# Mutating a minibinder against a Paenibacillaceae gamma-glutamylcyclotransferase

The surface covered by this 63-residue minibinder consisted of an exposed β-strand, a neighbouring hydrophobic patch and proline-rich loops on a gamma-glutamylcyclotransferase from Paenibacillaceae. All complexes described here were predicted, and effects on binding were computed from their interfaces rather than measured.

Target sequence: MSEAGTGEEVLNGSRRRMAGLHRIFVYGSLLPGLENAGLLWPFARSEPQTGAVIGRLVVAEGYPALVPPRPDAPSVRRVRGLWTLVDRETLRRLDRLEEYFGPEEDNDYERVRVRDADRRDLQGWAYVWPDDRGRPDAGVDWWPDAPPGPRPAD

Starting binder: MKRIYFEAENFPGTIIVLEYDPERGEWRFAELGSDIWFVYNTFEAAIKQIEKRYGPIKKIKEE

Backbone model:
């Protein structure tokens, strides 16, 4: 897998490996230490990088959903999370977890393009709800800070 | 990059931006100013989803 190389060859190798990789933003059960982390982090192709997306978190029966800002309540909110790179196999595994079957399919979470709130050239996939589905606001910008109430114990 | 702006008739003041990404061959839309963009393979699929989410729309601008 890894090959001996110069600085130029390492750069070229990184570019070729990036061609088959997908950047993702995670903010919920896939975060390190949470219940689905094992589906992602053993397979991640980069170190986690902190980031944020402008939006809001709602509580979906003990799990979060990132939703776009409400058009009638335009507060600037940030949802903190982590960026990483994954291969196609891992992306498909995450799609199954989130019940995303394709762009025109009957999905639970939608896999969408998001841009980092601060690093504007940084973008990739995230799993979101298109609207809040009547669920309450999480009241936090970092899901691990959410009050423990309705979440399942682990 | 070409952009089409719609106003949602049921939600006055709500502007939806639809654009084509030629490098990826994808149509995508978001509410104006949002960093969360929904992605579809065709113009028609994107329009269908905009109308499903927002109801009737009218084009107000094209760039």
């Amino acid at each position: 897998m890894s090959e001996a190389g110069t600085g130029e060859e390492v750069l070229n190798g990184s570019r070729r490996r990036m061609a088959g990789l997908h950047r993702i933003f995670v903010y919920g059960s896939l975060l390190p230490g949470l219940e689905n982390a094992g589906l992602l982090w053993p397979f991640a192709r980069s170190e986690p990088q902190t980031g944020a997306v402008i939006g809001r978190l709602v509580v979906a029966e003990g799990y979060p959903a990132l939703v776009p800002p409400r058009p009638d309540a335009p507060s600037v909110r940030r949802v903190r999370g982590l960026w990483t790179l994954v291969d196609r196999e891992t992306l498909r595994r995450l799609d199954r977890l989130e019940e995303y079957f394709g762009p025109e399919e009957d999905n639970d979470y939608e896999r969408v393009r998001v841009r980092d709130a601060d690093r504007r050239d940084l973008q990739g996939w995230a799993y979101v709800w298109p609207d809040d589905r009547g669920r309450p606001d999480a009241g936090v910008d970092w899901w691990p800070d959410a009050p423990p109430g309705p979440r399942p114990a682990d | 990059m070409k952009r089409i702006y719609f106003e949602a008739e049921n939600f006055p003041g709500t502007i939806i931006v639809l654009e084509y990404d030629p490098e990826r061959g994808e149509w995508r839309f978001a509410e104006l100013g949002s960093d969360i963009w929904f992605v579809y393979n065709t113009f028609e699929a994107a329009i269908k989803q905009i109308e499903k989410r927002y109801g009737p729309i009218k084009k107000i601008k094209e760039e």

Binder D35 and W37 formed backbone hydrogen bonds with target R115 and R113, laying the binder's fourth strand alongside the target's strand. From there, binder I36, F38 and V39 reached onto the surrounding surface, while A45 and R53 made contact from the helix. Each trial started from the best design so far.

## Trial 1: I36→K/V39→A/R53→I

Binder I36 sat against target V53, P68 and V114, binder V39 against target R113 and W125, and binder R53 against target P130. With all three replaced, computed binding went down sharply, and no reliable binding pose emerged. Putting a charged lysine into a hydrophobic patch was a plausible cause, though the other mutations could also have cost packing.

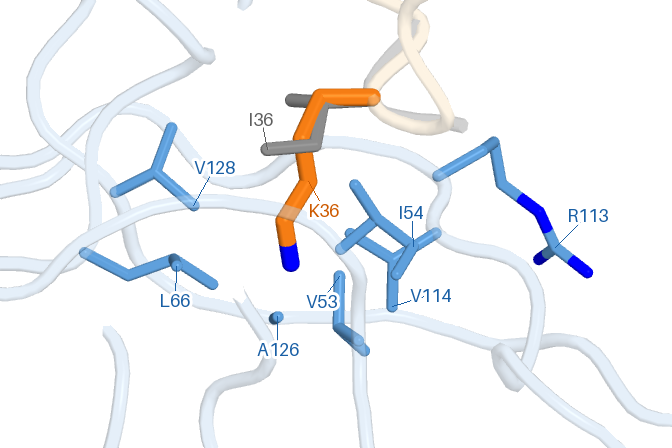
I36→K overlaid on the earlier pose near target V53 and V114, with the old side chain gray, the new one orange and target residues blue. Only one of the repeated predictions is pictured each time, with dashes for its possible hydrogen bonds; the text goes by what most predictions agree on, which may be fewer bonds.

## Trial 2: D35→L/Y40→L

Binder D35 lay against target R115 and formed a salt bridge with target R120, while binder Y40 only grazed target P103 and E104. The leucine pair was predicted to be helpful and was carried forward.

L35 gave up the salt bridge but kept the backbone bond and packing. Binder F11 and T14 now reached target P71, and binder N41 gained a backbone hydrogen bond to target E104, while binder I36 and F38 lost some packing. A small shift in seating may explain the gain, but neither leucine was tested alone.

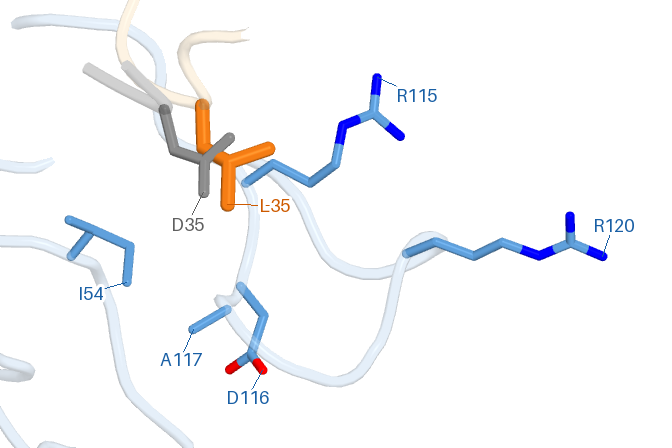
D35→L beside target R115 and R120.

## Trial 3: E31→K/F38→W

Binder E31, in the third strand, rested on target P71, and binder F38 on target V112 and P130. The variant ranked far lower and could not be placed with confidence. Tryptophan may have been too bulky for the phenylalanine site, or the charge reversal may have been unfavorable.

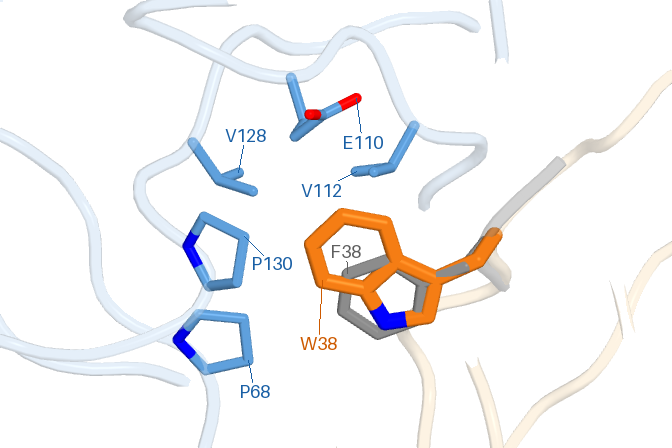
F38→W overlaid on the earlier pose among target P68, V112 and P130.

## Trial 4: F11→R

The ring of binder F11, in a loop, lay against target P71 and D72. This single mutation had a strongly negative predicted effect, leaving no dependable pose. Aromatic rings stack well on proline, and a possible attraction between arginine and the target's aspartate apparently could not replace that packing.

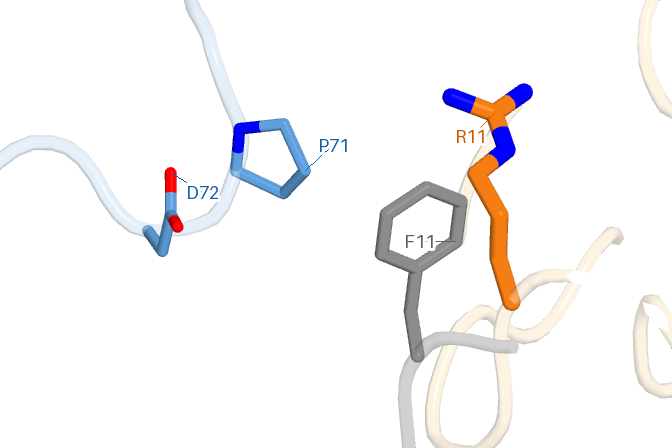
F11→R next to target P71 and D72.

## Trial 5: R24→K/L35→N/F38→L

Binder R24 sat near the like-charged target R113, binder L35 paired with target R115, and binder F38 covered target V112 and P130. Predicted affinity was much lower after the swaps. The binding mode was uncertain, so contacts offered no explanation. Together with trial 3, this hinted that position 38 suited phenylalanine, although other mutations were present both times.

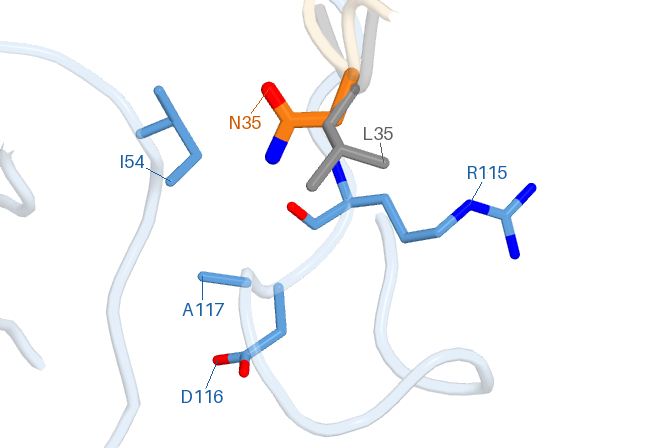
L35→N overlaid on the earlier pose near target I54 and R115.

## Trial 6: F11→Y

Binder F11, still against target P71 and D72, received a hydroxyl group. Computed binding went up, making this the best design so far. Y11 preserved the packing and added a hydrogen bond to target D72. Unlike arginine, tyrosine offered a polar group while keeping the ring, which probably accounted for the difference.

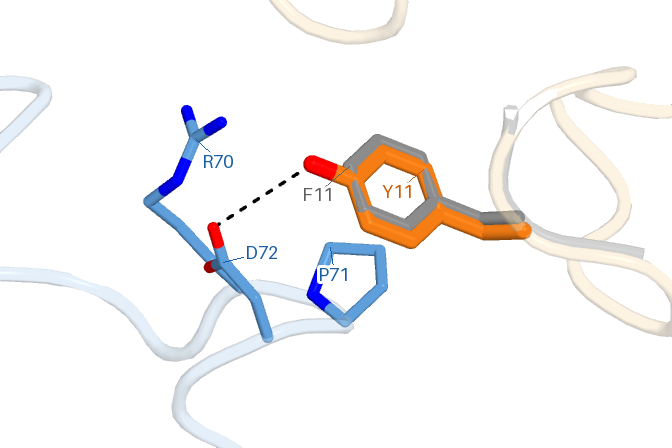
F11→Y beside target R70, P71 and D72.

## Trial 7: L35→D/L40→Y/I47→V

Binder L35 lay on target R115, binder L40 skimmed target P103 and E104, and binder I47, in the helix, had no stable target contact. The two reversions plus valine ranked lower.

D35 recovered the salt bridge to target R120 and binder F38 regained packing, but binder Y11 and N41 lost their hydrogen bonds to the target. In this background, those losses may have outweighed the gains.

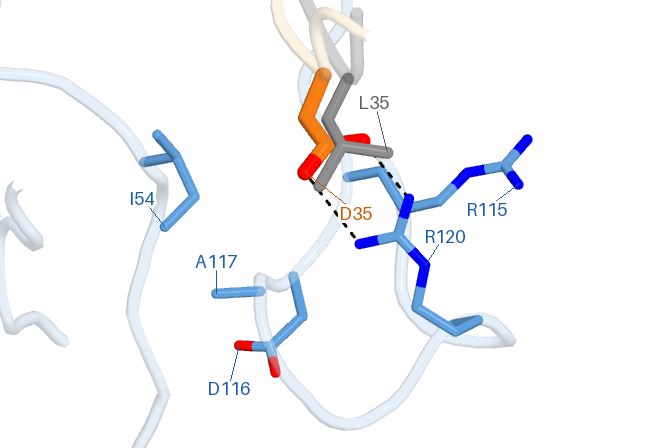
L35→D near target R115 and R120.

## Trial 8: R3→A/I36→P/L40→K

Binder I36 filled the patch formed by target V53, P68, V112 and V114. Binder L40 touched the target only lightly, and R3 had no lasting contact. The set was predicted to be very harmful and yielded no trustworthy pose. Proline was the likeliest culprit, since it lacks a backbone NH and tends to distort β-strands.

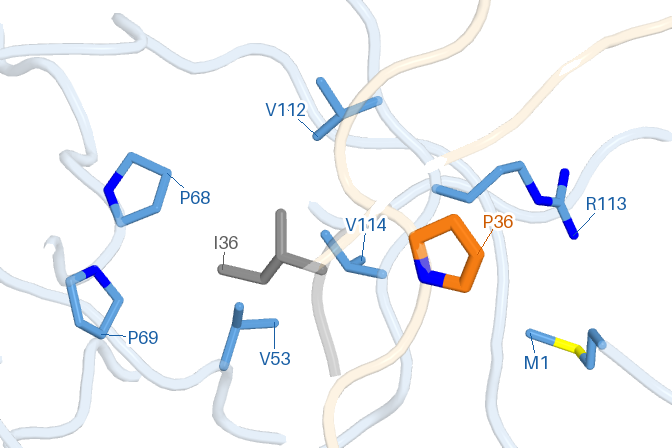
I36→P overlaid on the earlier pose among target V53, P68, V112 and V114.

## Trial 9: E26→W/E31→W/A45→R

Binder E26 brushed target W125, binder E31 met target P71, and binder A45 sat against target E104. With larger residues at all three sites, computed binding fell steeply. No convincing complex was found. Crowding was a reasonable guess, but it could not be traced to one position.

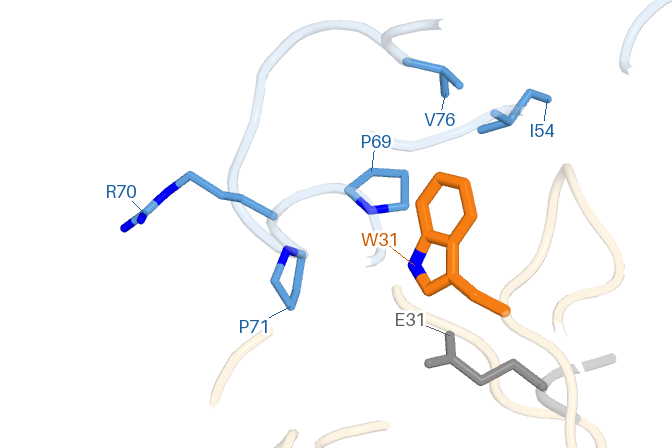
E31→W near target P69, R70 and P71.

## Trial 10: F6→Y/L35→D

Binder F6, in the first strand, made no consistent target contact, whereas binder L35 leaned on target R115. The predicted effect was negative. As in trial 7, D35 formed the salt bridge to target R120 while binder Y11 lost its hydrogen bond to target D72, suggesting that these interactions favored slightly different seatings.

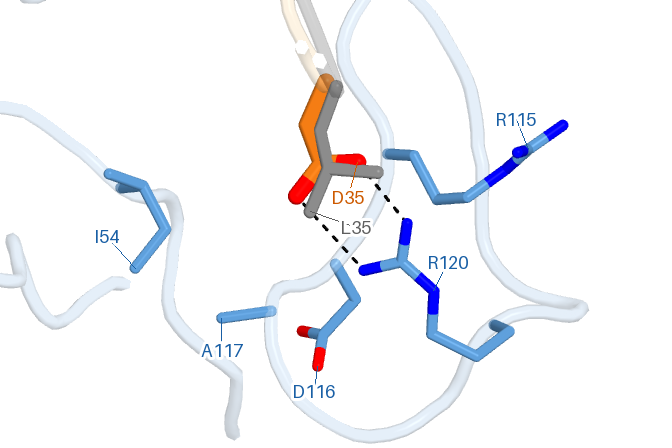
L35→D with target I54, R115 and R120.

## Trial 11: F6→Y/E19→R/L35→S

Of these binder residues, only L35 had a steady partner, target R115. The variant ranked far below the best design so far.

S35 kept those contacts, and binder R24 gained packing on target W125. However, binder R28 came up against the like-charged target R113, and binder Y11 and R53 lost hydrogen bonds to target D72 and P69. Repulsion and a looser hold on that loop may both have contributed.

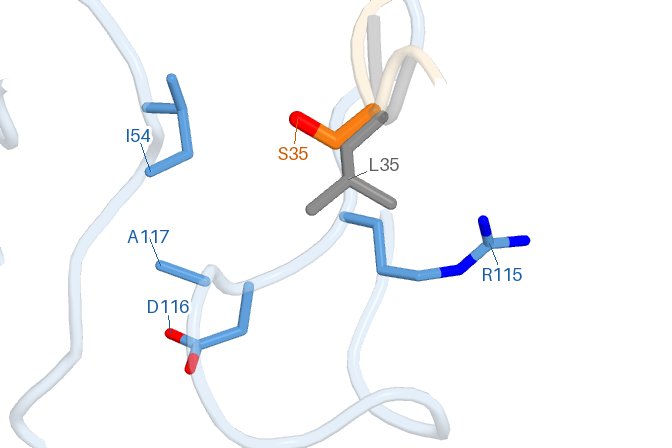
L35→S beside target R115 and A117.

## Trial 12: M1→F/I36→L/R53→E

Binder M1 had no regular partner, and I36 occupied the hydrophobic patch. Binder R53 hydrogen-bonded to the backbone of target P69 and P130 and also engaged target R70. Predicted affinity dropped greatly, with no reliable pose to inspect. Glutamate's side chain cannot donate hydrogen bonds as arginine's does, and leucine lacks isoleucine's strand-favoring β-branch, so either could have mattered.

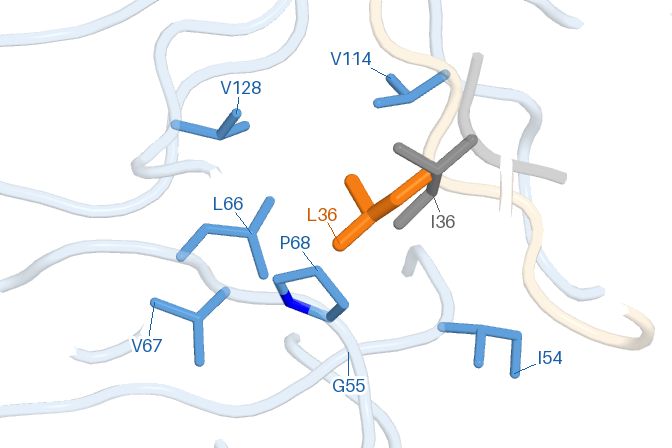
I36→L among target L66, P68 and V114.

## Trial 13: R28→S/S34→G/L35→D

Neither binder R28 nor S34 contacted the target consistently, and binder L35 still paired with target R115. This combination ranked higher, and all three mutations were kept.

D35 retained the backbone bond and packing, this time without bridging to target R120. The contacts did not explain the gain. Glycine may have eased the loop's geometry, or removing R28 may have reduced positive charge near target R113. Aspartate's value at position 35 seemed to depend on the accompanying mutations.

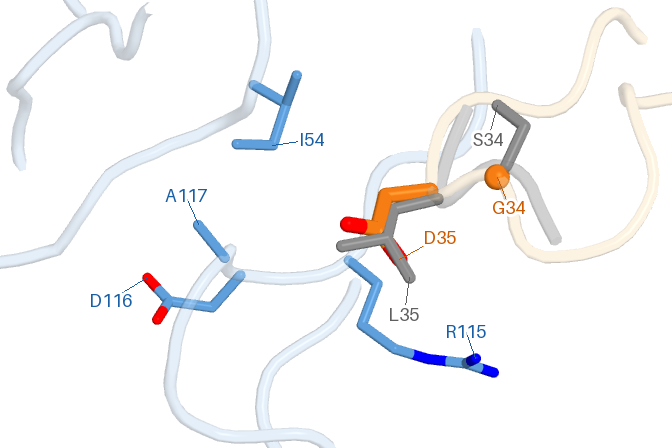
S34→G/L35→D near target I54, R115 and D116.

## Trial 14: T14→W/V39→E/N41→H

Binder T14 touched target P71, binder V39 target W125, and binder N41 target P103 and E104. Computed binding went down by a wide margin.

W14 extended onto target R70, E39 gained a salt bridge with target R113, and H41 preserved the old contacts. Yet binder Y11 lost contact with target D72, and binder R53 lost its backbone bond to target R70. The large tryptophan may have disturbed the fit around that loop.

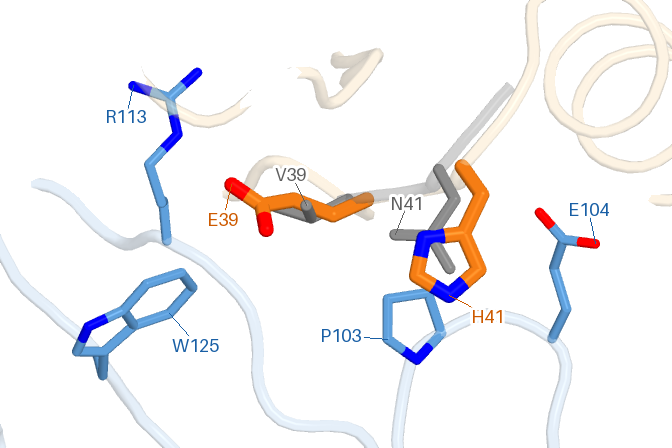
V39→E/N41→H with target P103, E104, R113 and W125.

## Trial 15: T14→V/E31→D

Binder T14 and E31 both rested against target P71. These conservative swaps were predicted to be strongly harmful. V14 hardly reached the proline, the shorter D31 lost steady contact, and binder Y11 no longer hydrogen-bonded to target D72. Packing around this proline appeared sensitive to small changes in length and polarity.

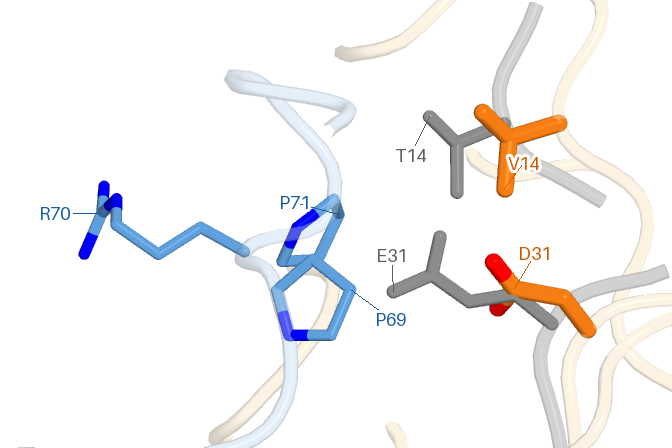
T14→V/E31→D beside target P69, R70 and P71.

## Trial 16: Y11→D/D35→Q

Binder Y11 held target P71 and D72, while binder D35 lay along target R115. The double mutant ranked much lower.

D11 disengaged, and Q35 kept only the backbone bond. Binder N41 and R53 also lost hydrogen bonds, despite added packing by binder V39 and L40. As in trial 4, losing the ring probably mattered, perhaps compounded by repulsion from target D72.

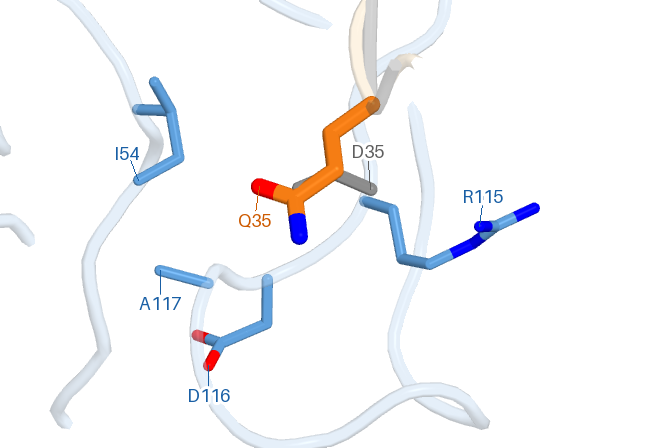
D35→Q next to target R115 and D116.

## Trial 17: R24→T/D35→M/W37→V

Binder R24 touched target A4 and lay near target R113. Binder D35 and W37 both paired with and packed against the target strand, at R115 and R113 respectively. The predicted effect was large and negative.

The backbone bonds survived and V37 still met target R113, but M35 lost its packing and T24 only grazed target S2 and E3. Strand pairing alone was apparently insufficient.

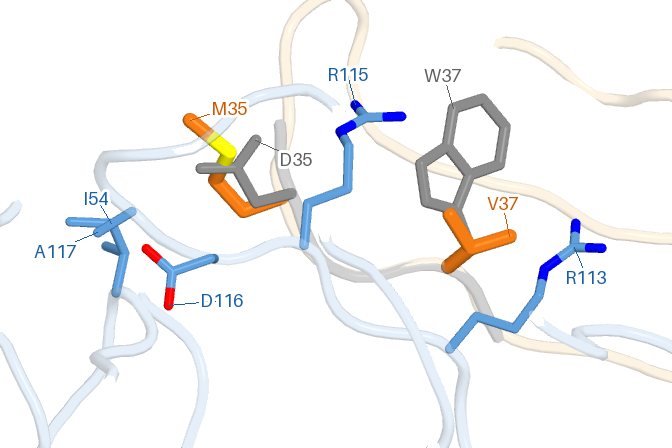
D35→M/W37→V along target R113 and R115.

## Trial 18: E19→R/L40→Y/Q49→N

Binder E19 and Q49 lacked stable target contacts, and binder L40 sat at the fringe of target P103 and E104. Predicted affinity was higher, and the mutations were retained.

The new residues made only glancing contacts: R19 with target R113, Y40 with target P103 and E104, and N49 with target E104. Binder V39 gained packing on target R113, but binder Y11 lost its hydrogen bond and N41 its packing on target E104. These mixed changes gave no clear reason for the improvement.

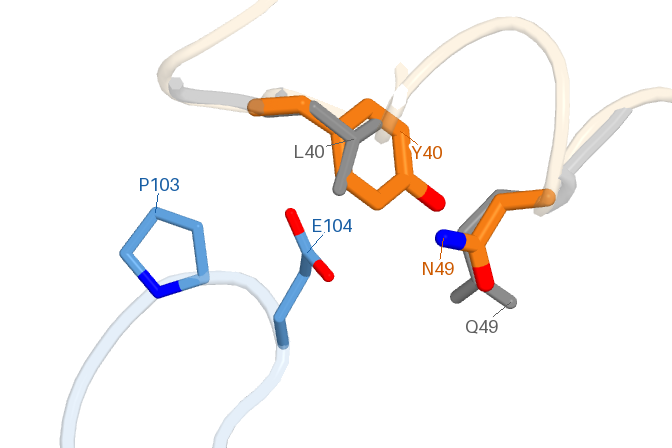
L40→Y/Q49→N near target P103 and E104.

## The final design and what the target wants

The best design overall came from trial 18 and ranked far higher than the start in predicted binding. Its net mutations were F11→Y/E19→R/R28→S/S34→G/Q49→N, since positions 35 and 40 had reverted.

Final binder: MKRIYFEAENYPGTIIVLRYDPERGEWSFAELGGDIWFVYNTFEAAIKNIEKRYGPIKKIKEE

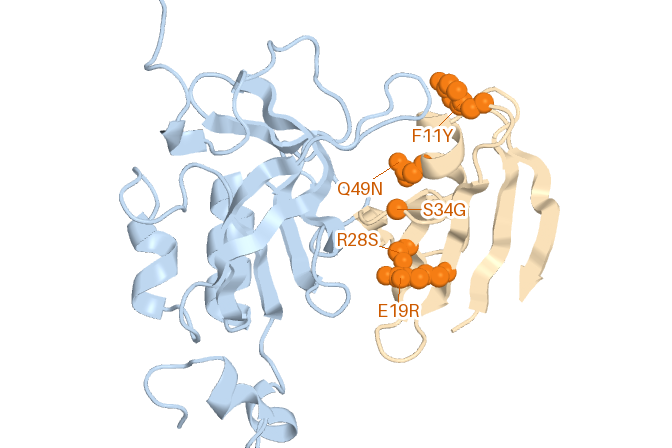
The final complex, with the target pale blue, the binder pale orange and side chains that differ from the start as orange spheres.

The predictions favored a binder that paired its backbone at positions 35 and 37 with target R115 and R113, supported by well-fitted hydrophobic side chains. Binder I36 covered target V53, P68, V112 and V114, binder F38 met target V112 and P130, and binder V39 met target R113 and W125.

Around target P71, they favored an aromatic ring at binder position 11, preferably tyrosine, although its hydrogen bond was dispensable. Binder T14, E31 and Y54 completed that packing. From the helix, binder R53 hydrogen-bonded to target R70 and P130 and formed a salt bridge with target D131, while the small binder A45 fitted against target E104. Binder position 35 accepted aspartate or leucine, and position 40 tyrosine or leucine, depending on context.

Only position 11 was tested alone, so the clearest warning was against trading its ring for a charged side chain. More tentatively, the predictions argued against charge or proline in the pairing strand, reshaping binder residues 36 to 39, replacing binder R53, and enlarging or shortening the side chains around target P71.